Student: This site on peptidyl-prolyl cis-trans isomerase sets aromatic and aliphatic side chains beside charges of both signs and exposed backbone. How can a nanobody cover the greasy parts without leaving polar groups buried and unpaired?

The target sequence is: MSEALKVEKYHEGTGAPAQAGKTVRVHYTGTLENGQKFDSSRDRGQPIEFPLGVGYVIKGWDEGIAQLRVGDKAKLTVPSHLGYGAAGVPGVIPGGATLIFDVELVDVG

The starting nanobody is: DVQLVESGGGLVQAGGSLRLSCAASGFSISTYDMYWGRQAPGKGREWVSGINYVGGNTAYASSVKGRFTISRDNAKNTLYLQMNNLKPEDTALYYCAKVDLGLRDEFAYWGQGTQVTVSS

Co-folded model of the target and the binder:
């Protein structure tokens, strides 16, 4: 059985739905399955901004964030083939790791 | 705007040491992972070392482990690479990079580099 992206909304927003091709602003906190944080936009006080659905970001984000509307908060469980794969990120993300992202869609431009 | 300015390169005899600096502006290095990379003439780019901002963990390519040390001074917004026991195969243009983990396969911003030449 292939691993699939999980998107678990835990707070419903009321704003515009995400649209492929639009720029989105997202707050995130990424952790490994053991709970260890590896990165967070909240540490910087600024959401990450990127064009959605065009491969600018890892595939789990393109697919997962596309399901949200502004104000949504969700937990994304990203299997490695939708994240950083077998290679991982040296010193940060082990190869083959499943990633947990707590995300908030802040804006769609 | 984001800028990274490397310095500290030069000509050095094998067995010698150099300390490279990477002065950052336009962002705080305290909240980003940072890398050093290098490119020898006629060769592809090689990741050398990284430091993550969560926990301060460091990692090194096997070719430099035990000889190179990455560090940062958040107050000066400056990344360092201490290079000891230099070898001729360490000759390369060395550059630092700001890591954006959301992005595929990229150092989003990197400097112009500083040349290190190790003579035998």
């Amino acid at each position: 059985m292939s691993e699939a992206l999980k998107v678990e909304k835990y707070h419903e927003g009321t704003g515009a739905p995400a649209q492929a091709g639009k720029t989105v602003r997202v707050h995130y906190t990424g952790t490994l399955e053991n709970g260890q944080k590896f990165d967070s936009s909240r540490d910087r006080g600024q959401p990450i901004e990127f064009p959605l659905g065009v491969g600018y970001v890892i595939k789990g984000w393109d697919e997962g964030i596309a399901q949200l509307r502004v104000g949504d908060k969700a937990k994304l469980t990203v299997p490695s083939h939708l994240g950083y794969g077998a290679a991982g990120v040296p010193g940060v993300i082990p190869g083959g790791a499943t990633l947990i992202f707590d995300v908030e869609l802040v804006d769609v431009g | 705007d984001v800028q990274l300015v490397e310095s500290g390169g030069g000509l050095v005899q094998a067995g010698g040491s150099l300390r490279l600096s990477c002065a950052a502006s336009g962002f705080s290095i305290s909240t980003y992972d940072m890398y050093w990379g290098r490119q020898a003439p006629g060769k592809g780019r090689e990741w050398v070392s990284g430091i993550n901002y969560v926990g301060g963990n460091t990692a090194y390519a096997s070719s430099v482990k035990g000889r190179f040390t990455i560090s940062r001074d958040n107050a000066k917004n400056t990344l360092y690479l201490q290079m000891n026991n230099l070898k001729p195969e360490d000759t390369a243009l060395y550059y630092c990079a700001k890591v954006d983990l959301g992005l595929r396969d990229e150092f989003a911003y990197w400097g112009q580099g500083t040349q290190v030449t190790v003579s035998s």

Tutor: Each trial probes that by changing the best design so far and comparing the two. All structures and binding outcomes here are computational estimates, not measurements. Numbering is sequential along each chain and follows no antibody scheme.

Student: What does Y53T do in the binder's CDR2?

Tutor: It is predicted to diminish binding sharply. Y53 lies against target D39 and D43, hydrogen-bonding to both and to the backbone of S40. Threonine is probably too short to do the same, though the variant has no reliable pose to inspect.

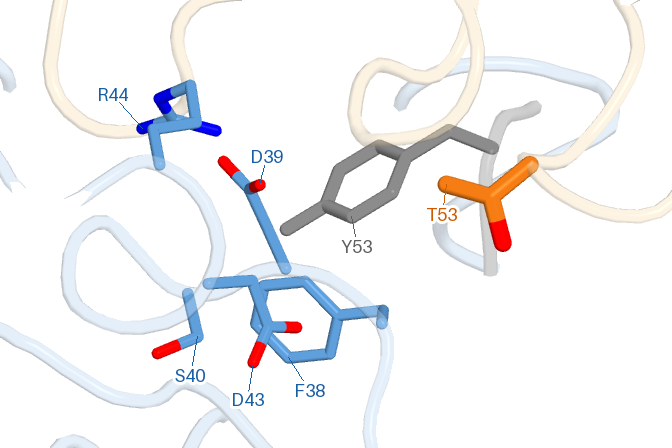
Y53T is shown with the old side chain gray, the new one orange, and target residues including D39, S40 and D43 blue. Each close-up shows one of several predicted models, with close polar atoms joined by dashes; the text counts only contacts that most of the models share.

Student: And V54W/L101K, in CDR2 and CDR3?

Tutor: The pair is predicted to destabilize the complex greatly. Binder V54 touches target K37 and F38, while binder L101 rests on target F38, D39 and V89. The variant cannot be placed with confidence. Added bulk or a buried charge could be responsible.

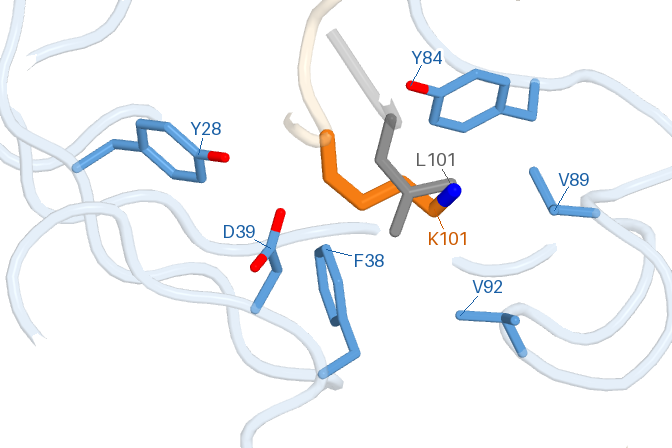
L101K is shown near target F38, D39 and V89.

Student: What about T31D/Y53H, in CDR1 and CDR2?

Tutor: Predicted binding is much diminished, with no dependable pose. Binder T31 contacts target R44, so aspartate might seem suitable, but any benefit could be hidden by the loss of the tyrosine.

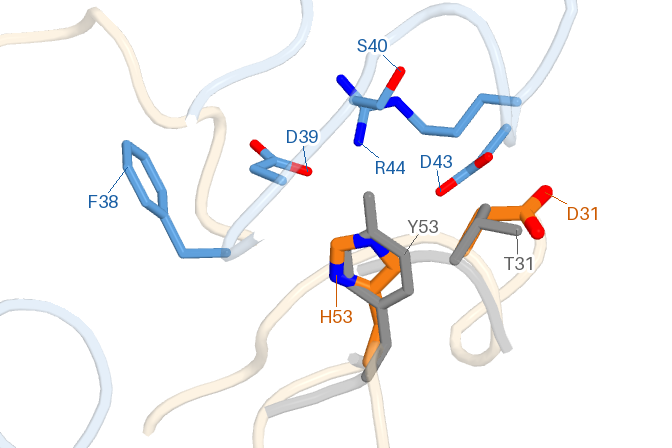
T31D/Y53H is shown beside target D39, D43 and R44.

Student: How does L101D fare?

Tutor: It is predicted to diminish binding. The aspartate's backbone hydrogen-bonds to target Y28 and D39, but the contact with target V89 disappears and the new carboxylate sits near D39. Repulsion and poorer nonpolar packing probably outweigh the added bonds.

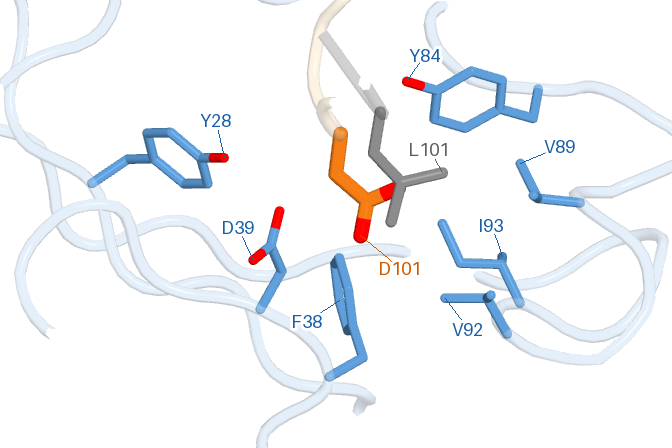
L101D is shown among target Y28, F38, D39 and V89.

Student: And L101V?

Tutor: Predicted binding is essentially unchanged. Valine still meets target F38 and D39, and trades V89 for the target's F101. A smaller hydrocarbon seems acceptable, but leucine stays.

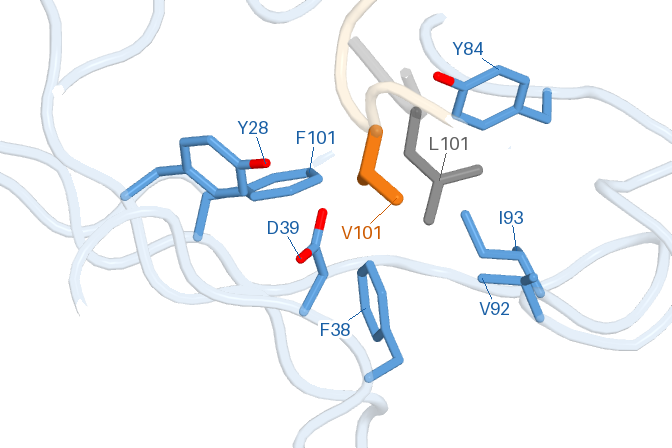
L101V is shown with target F38, D39 and F101.

Student: What happens with Y53L?

Tutor: This is predicted to destabilize the complex severely, and no trustworthy pose emerges. Leucine cannot make tyrosine's side-chain hydrogen bonds, which suggests that hydrophobic bulk is insufficient beside the target's two aspartates.

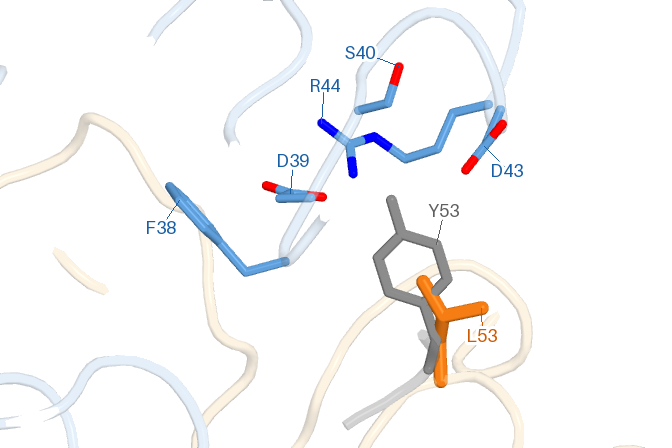
Y53L is shown beside target D39, S40 and D43.

Student: What does V54I do?

Tutor: It leaves predicted stability about the same. Isoleucine touches target K37 and F38 just as valine does, so its extra carbon finds no new partner. The change is not kept.

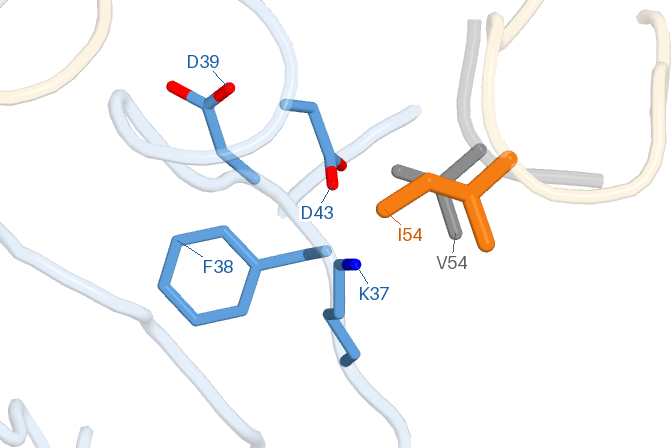
V54I is shown next to target K37 and F38.

Student: And Y53F/G102A, in CDR2 and CDR3?

Tutor: Together they are predicted to diminish binding greatly, leaving no reliable pose. Phenylalanine lacks tyrosine's hydroxyl, while alanine adds a methyl where binder G102 makes a backbone hydrogen bond with target I58. The missing hydroxyl is a plausible cause, but this pair cannot isolate it.

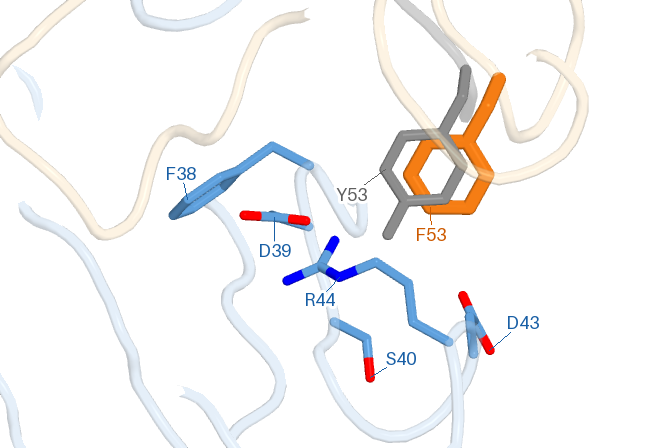
Y53F is shown near target D39, S40 and D43.

Student: How about Y32R in CDR1?

Tutor: Little change in binding is predicted. Arginine lies against target R44 as tyrosine does, despite their like charges. Perhaps water screens the repulsion. Y32 stays.

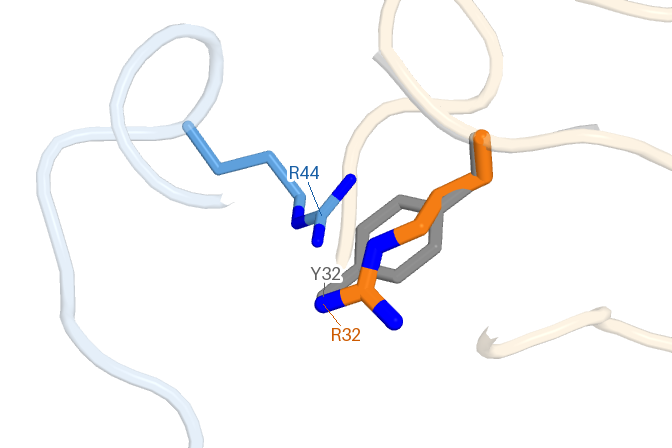
Y32R is shown beside target R44.

Student: What follows from Y53N/L103M, in CDR2 and CDR3?

Tutor: The complex is predicted to be strongly destabilized, and its arrangement is uncertain. Asparagine is polar but lacks tyrosine's ring and reach. Binder L103 touches target Y56, so its replacement may also matter. The starting nanobody remains the best design so far.

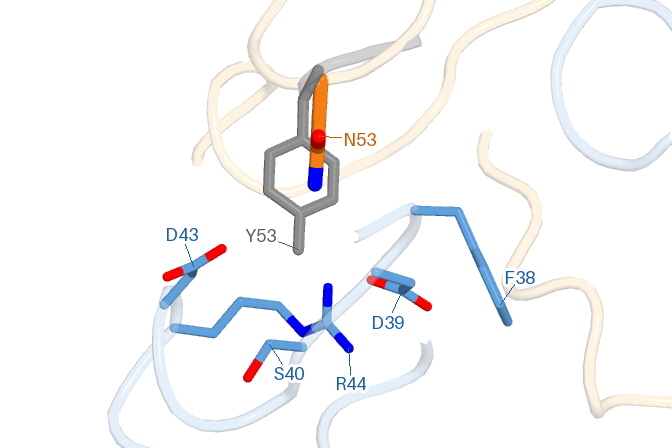
Y53N, laid onto the earlier design's pose, is shown near target D39, S40 and D43.

Student: What about D100E in CDR3?

Tutor: It is predicted to boost binding. D100 has no steady partner, whereas glutamate forms a salt bridge with target R44 and touches I48. One more methylene apparently brings the same charge within reach. Elsewhere, binder N52 and L101 gain contact with target V92, and binder A59 with target P90. D100E is carried forward.

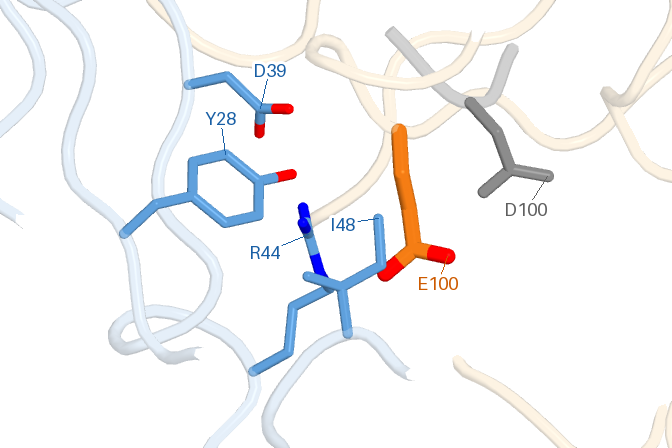
D100E is shown with target R44 and I48.

Student: And D33Y in CDR1?

Tutor: This change is predicted to stabilize the complex greatly. Aspartate only grazes target F38 and V92, while tyrosine rests against target V89 and V92 and hydrogen-bonds to the backbone of P90. A ring with a polar tip probably suits this nonpolar loop better than a short acid. D33Y joins D100E in the best design so far.

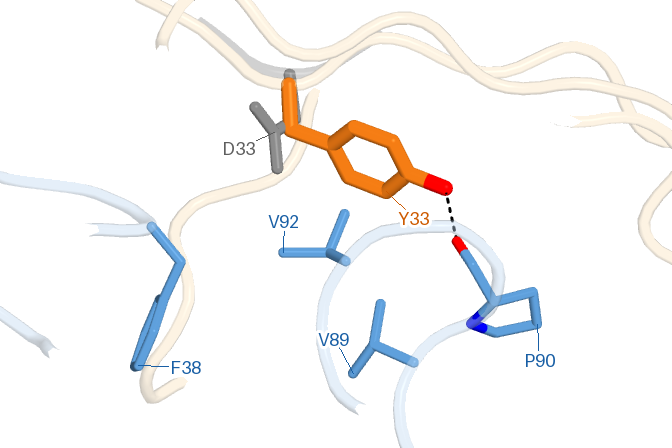
D33Y is shown beside target F38, V89, P90 and V92.

Student: What does G102P do?

Tutor: Predicted binding holds about level. Proline preserves glycine's backbone hydrogen bonds to target I58 and Y84 and adds packing against several target residues, including Y28, V57 and W61. Losses may offset this: binder N52 gives up a hydrogen bond to target F38, and binder L101 its packing against target D39. The change is not kept here.

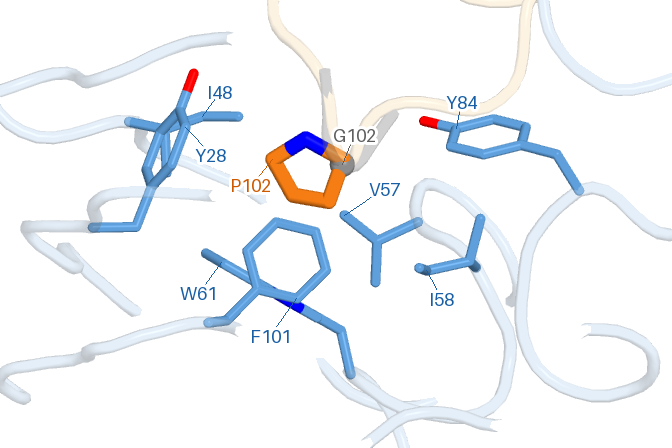
G102P is shown among target Y28, V57, I58 and W61.

Student: How does Y53D/L101K fare?

Tutor: It is predicted to diminish binding severely, with no credible pose. An acid replaces the tyrosine facing target D39 and D43, and a charge replaces the leucine against target F38, V89 and V92. Either could be costly.

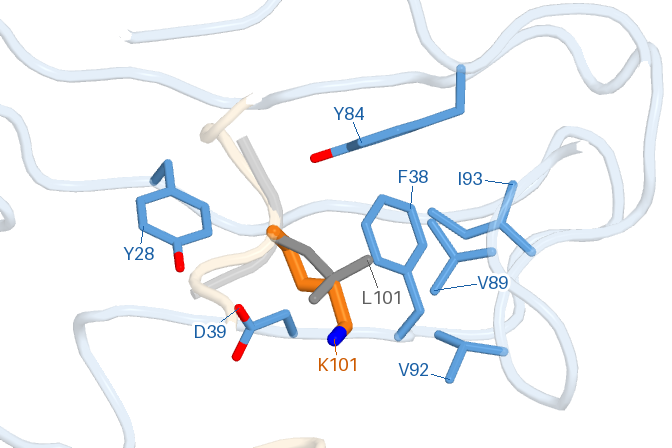
L101K is shown near target F38, D39, V89 and V92.

Student: And L101I/G102S?

Tutor: These are predicted to destabilize the complex greatly. Isoleucine trades target V89 for Y84. Serine keeps the backbone bond to target I58 and touches W61, while the bond to target Y84 shifts to the isoleucine. These contacts do not explain so large a loss, and neither change can be singled out.

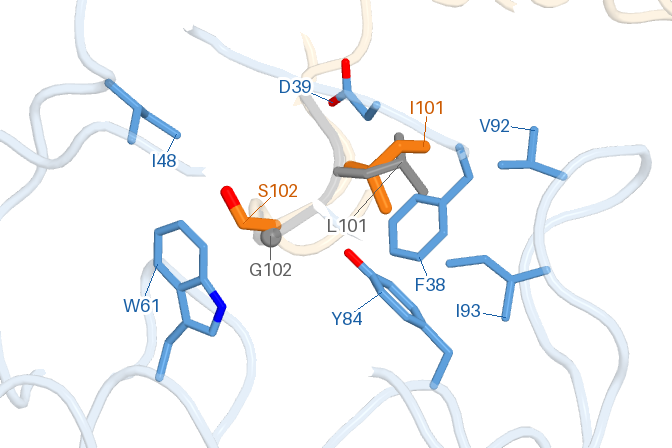
L101I/G102S is shown with target F38, D39, W61 and Y84.

Student: What about A59M/R104E, in CDR2 and CDR3?

Tutor: Binding is predicted to diminish steeply. Methionine settles against target G91, which alanine only brushes. Glutamate keeps the backbone pairing with target Y56 but loses arginine's hydrogen bond to the backbone of target G55. That loss or the charge reversal may matter, though methionine could share the blame.

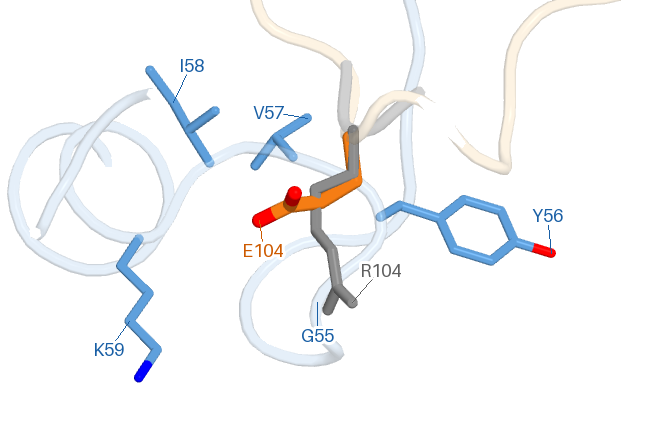
R104E is shown alongside target G55, Y56, V57 and I58.

Student: What happens with L101W?

Tutor: It is predicted to destabilize the complex substantially. Tryptophan retains leucine's partners and adds target Y28, Y84 and I93, so the contacts alone do not explain the outcome. The large ring may fit only with strain.

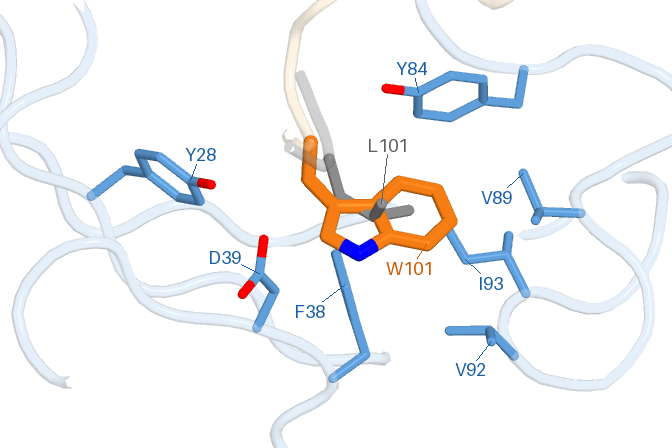
L101W is shown among target Y28, F38, Y84 and I93.

Student: And G55N/G102P, in the binder's CDR2 and CDR3?

Tutor: This pair is predicted to boost binding. Proline nestles against target Y28, V57 and W61 and keeps the backbone bond to I58. Binder position 55 has no steady target contact before or after. Since G102P alone makes little difference, the asparagine seems to contribute, by itself or with proline, but the contacts do not show how. Both changes are carried forward.

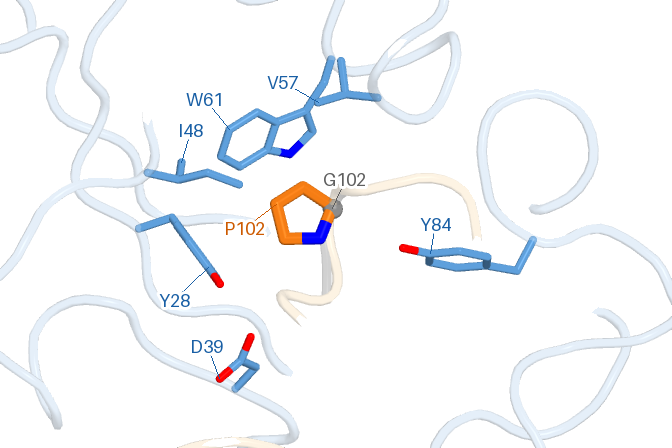
G102P is shown near target Y28, V57 and W61.

Student: What does F107Y do in CDR3?

Tutor: Predicted stability barely moves. Either ring lies against target Y56, and the added hydroxyl finds no evident partner. F107 stays.

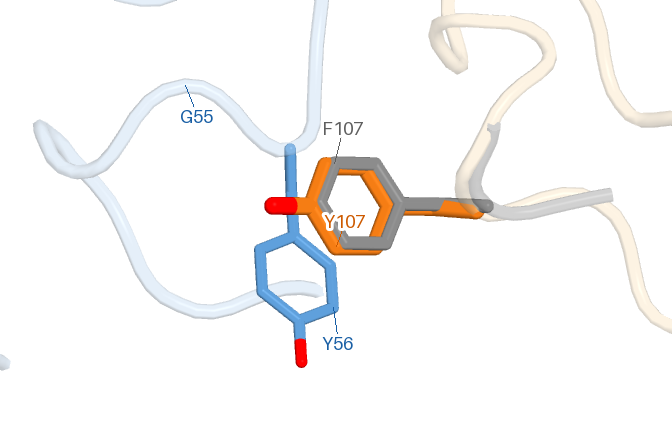
F107Y is shown beside target G55 and Y56.

Student: Which design is best overall?

Tutor: The one carrying D33Y/G55N/D100E/G102P. Together these changes are predicted to boost binding greatly over the start, and the interface is modelled with confidence.

Its sequence is: DVQLVESGGGLVQAGGSLRLSCAASGFSISTYYMYWGRQAPGKGREWVSGINYVNGNTAYASSVKGRFTISRDNAKNTLYLQMNNLKPEDTALYYCAKVELPLRDEFAYWGQGTQVTVSS

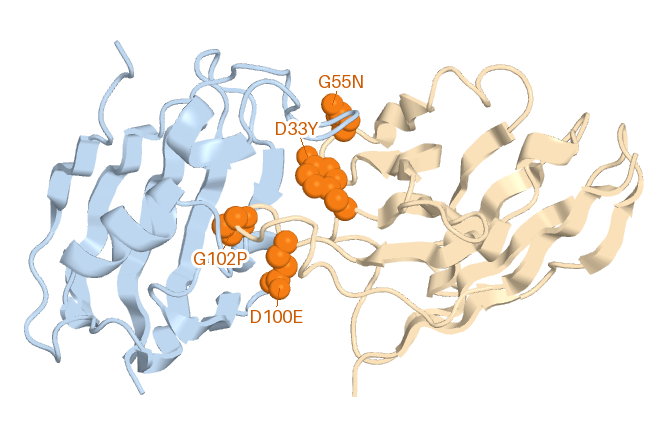
The whole final complex is shown with the target pale blue, the binder pale orange, and the side chains of D33Y/G55N/D100E/G102P as orange spheres.

Student: What does this target want from a binder?

Tutor: On the charged side, the predictions favor polar groups with enough reach: binder Y53 bonding to target D39, S40 and D43, and binder E100 pairing with target R44. On the nonpolar side, they favor tyrosine at binder position 33, which in the final model touches target F38 and V92 and bonds to F38's backbone. Binder position 101 suits a modest hydrocarbon, leucine or valine, against target F38.

They also favor binder P102, when accompanied by N55, against target Y28, V57 and W61. The backbones of binder P102 and R104 pair with target I58 and Y56, respectively, while binder L103 and F107 cover that tyrosine. Binder positions 32, 54 and 107 each tolerate the alternative tried.

The predictions argue against replacing binder Y53 or putting a charge or a very large ring at binder position 101. They also disfavor L101I/G102S and A59M/R104E, though only as pairs. More contact is not enough by itself, as size and chemistry apparently have to match the patch each side chain faces.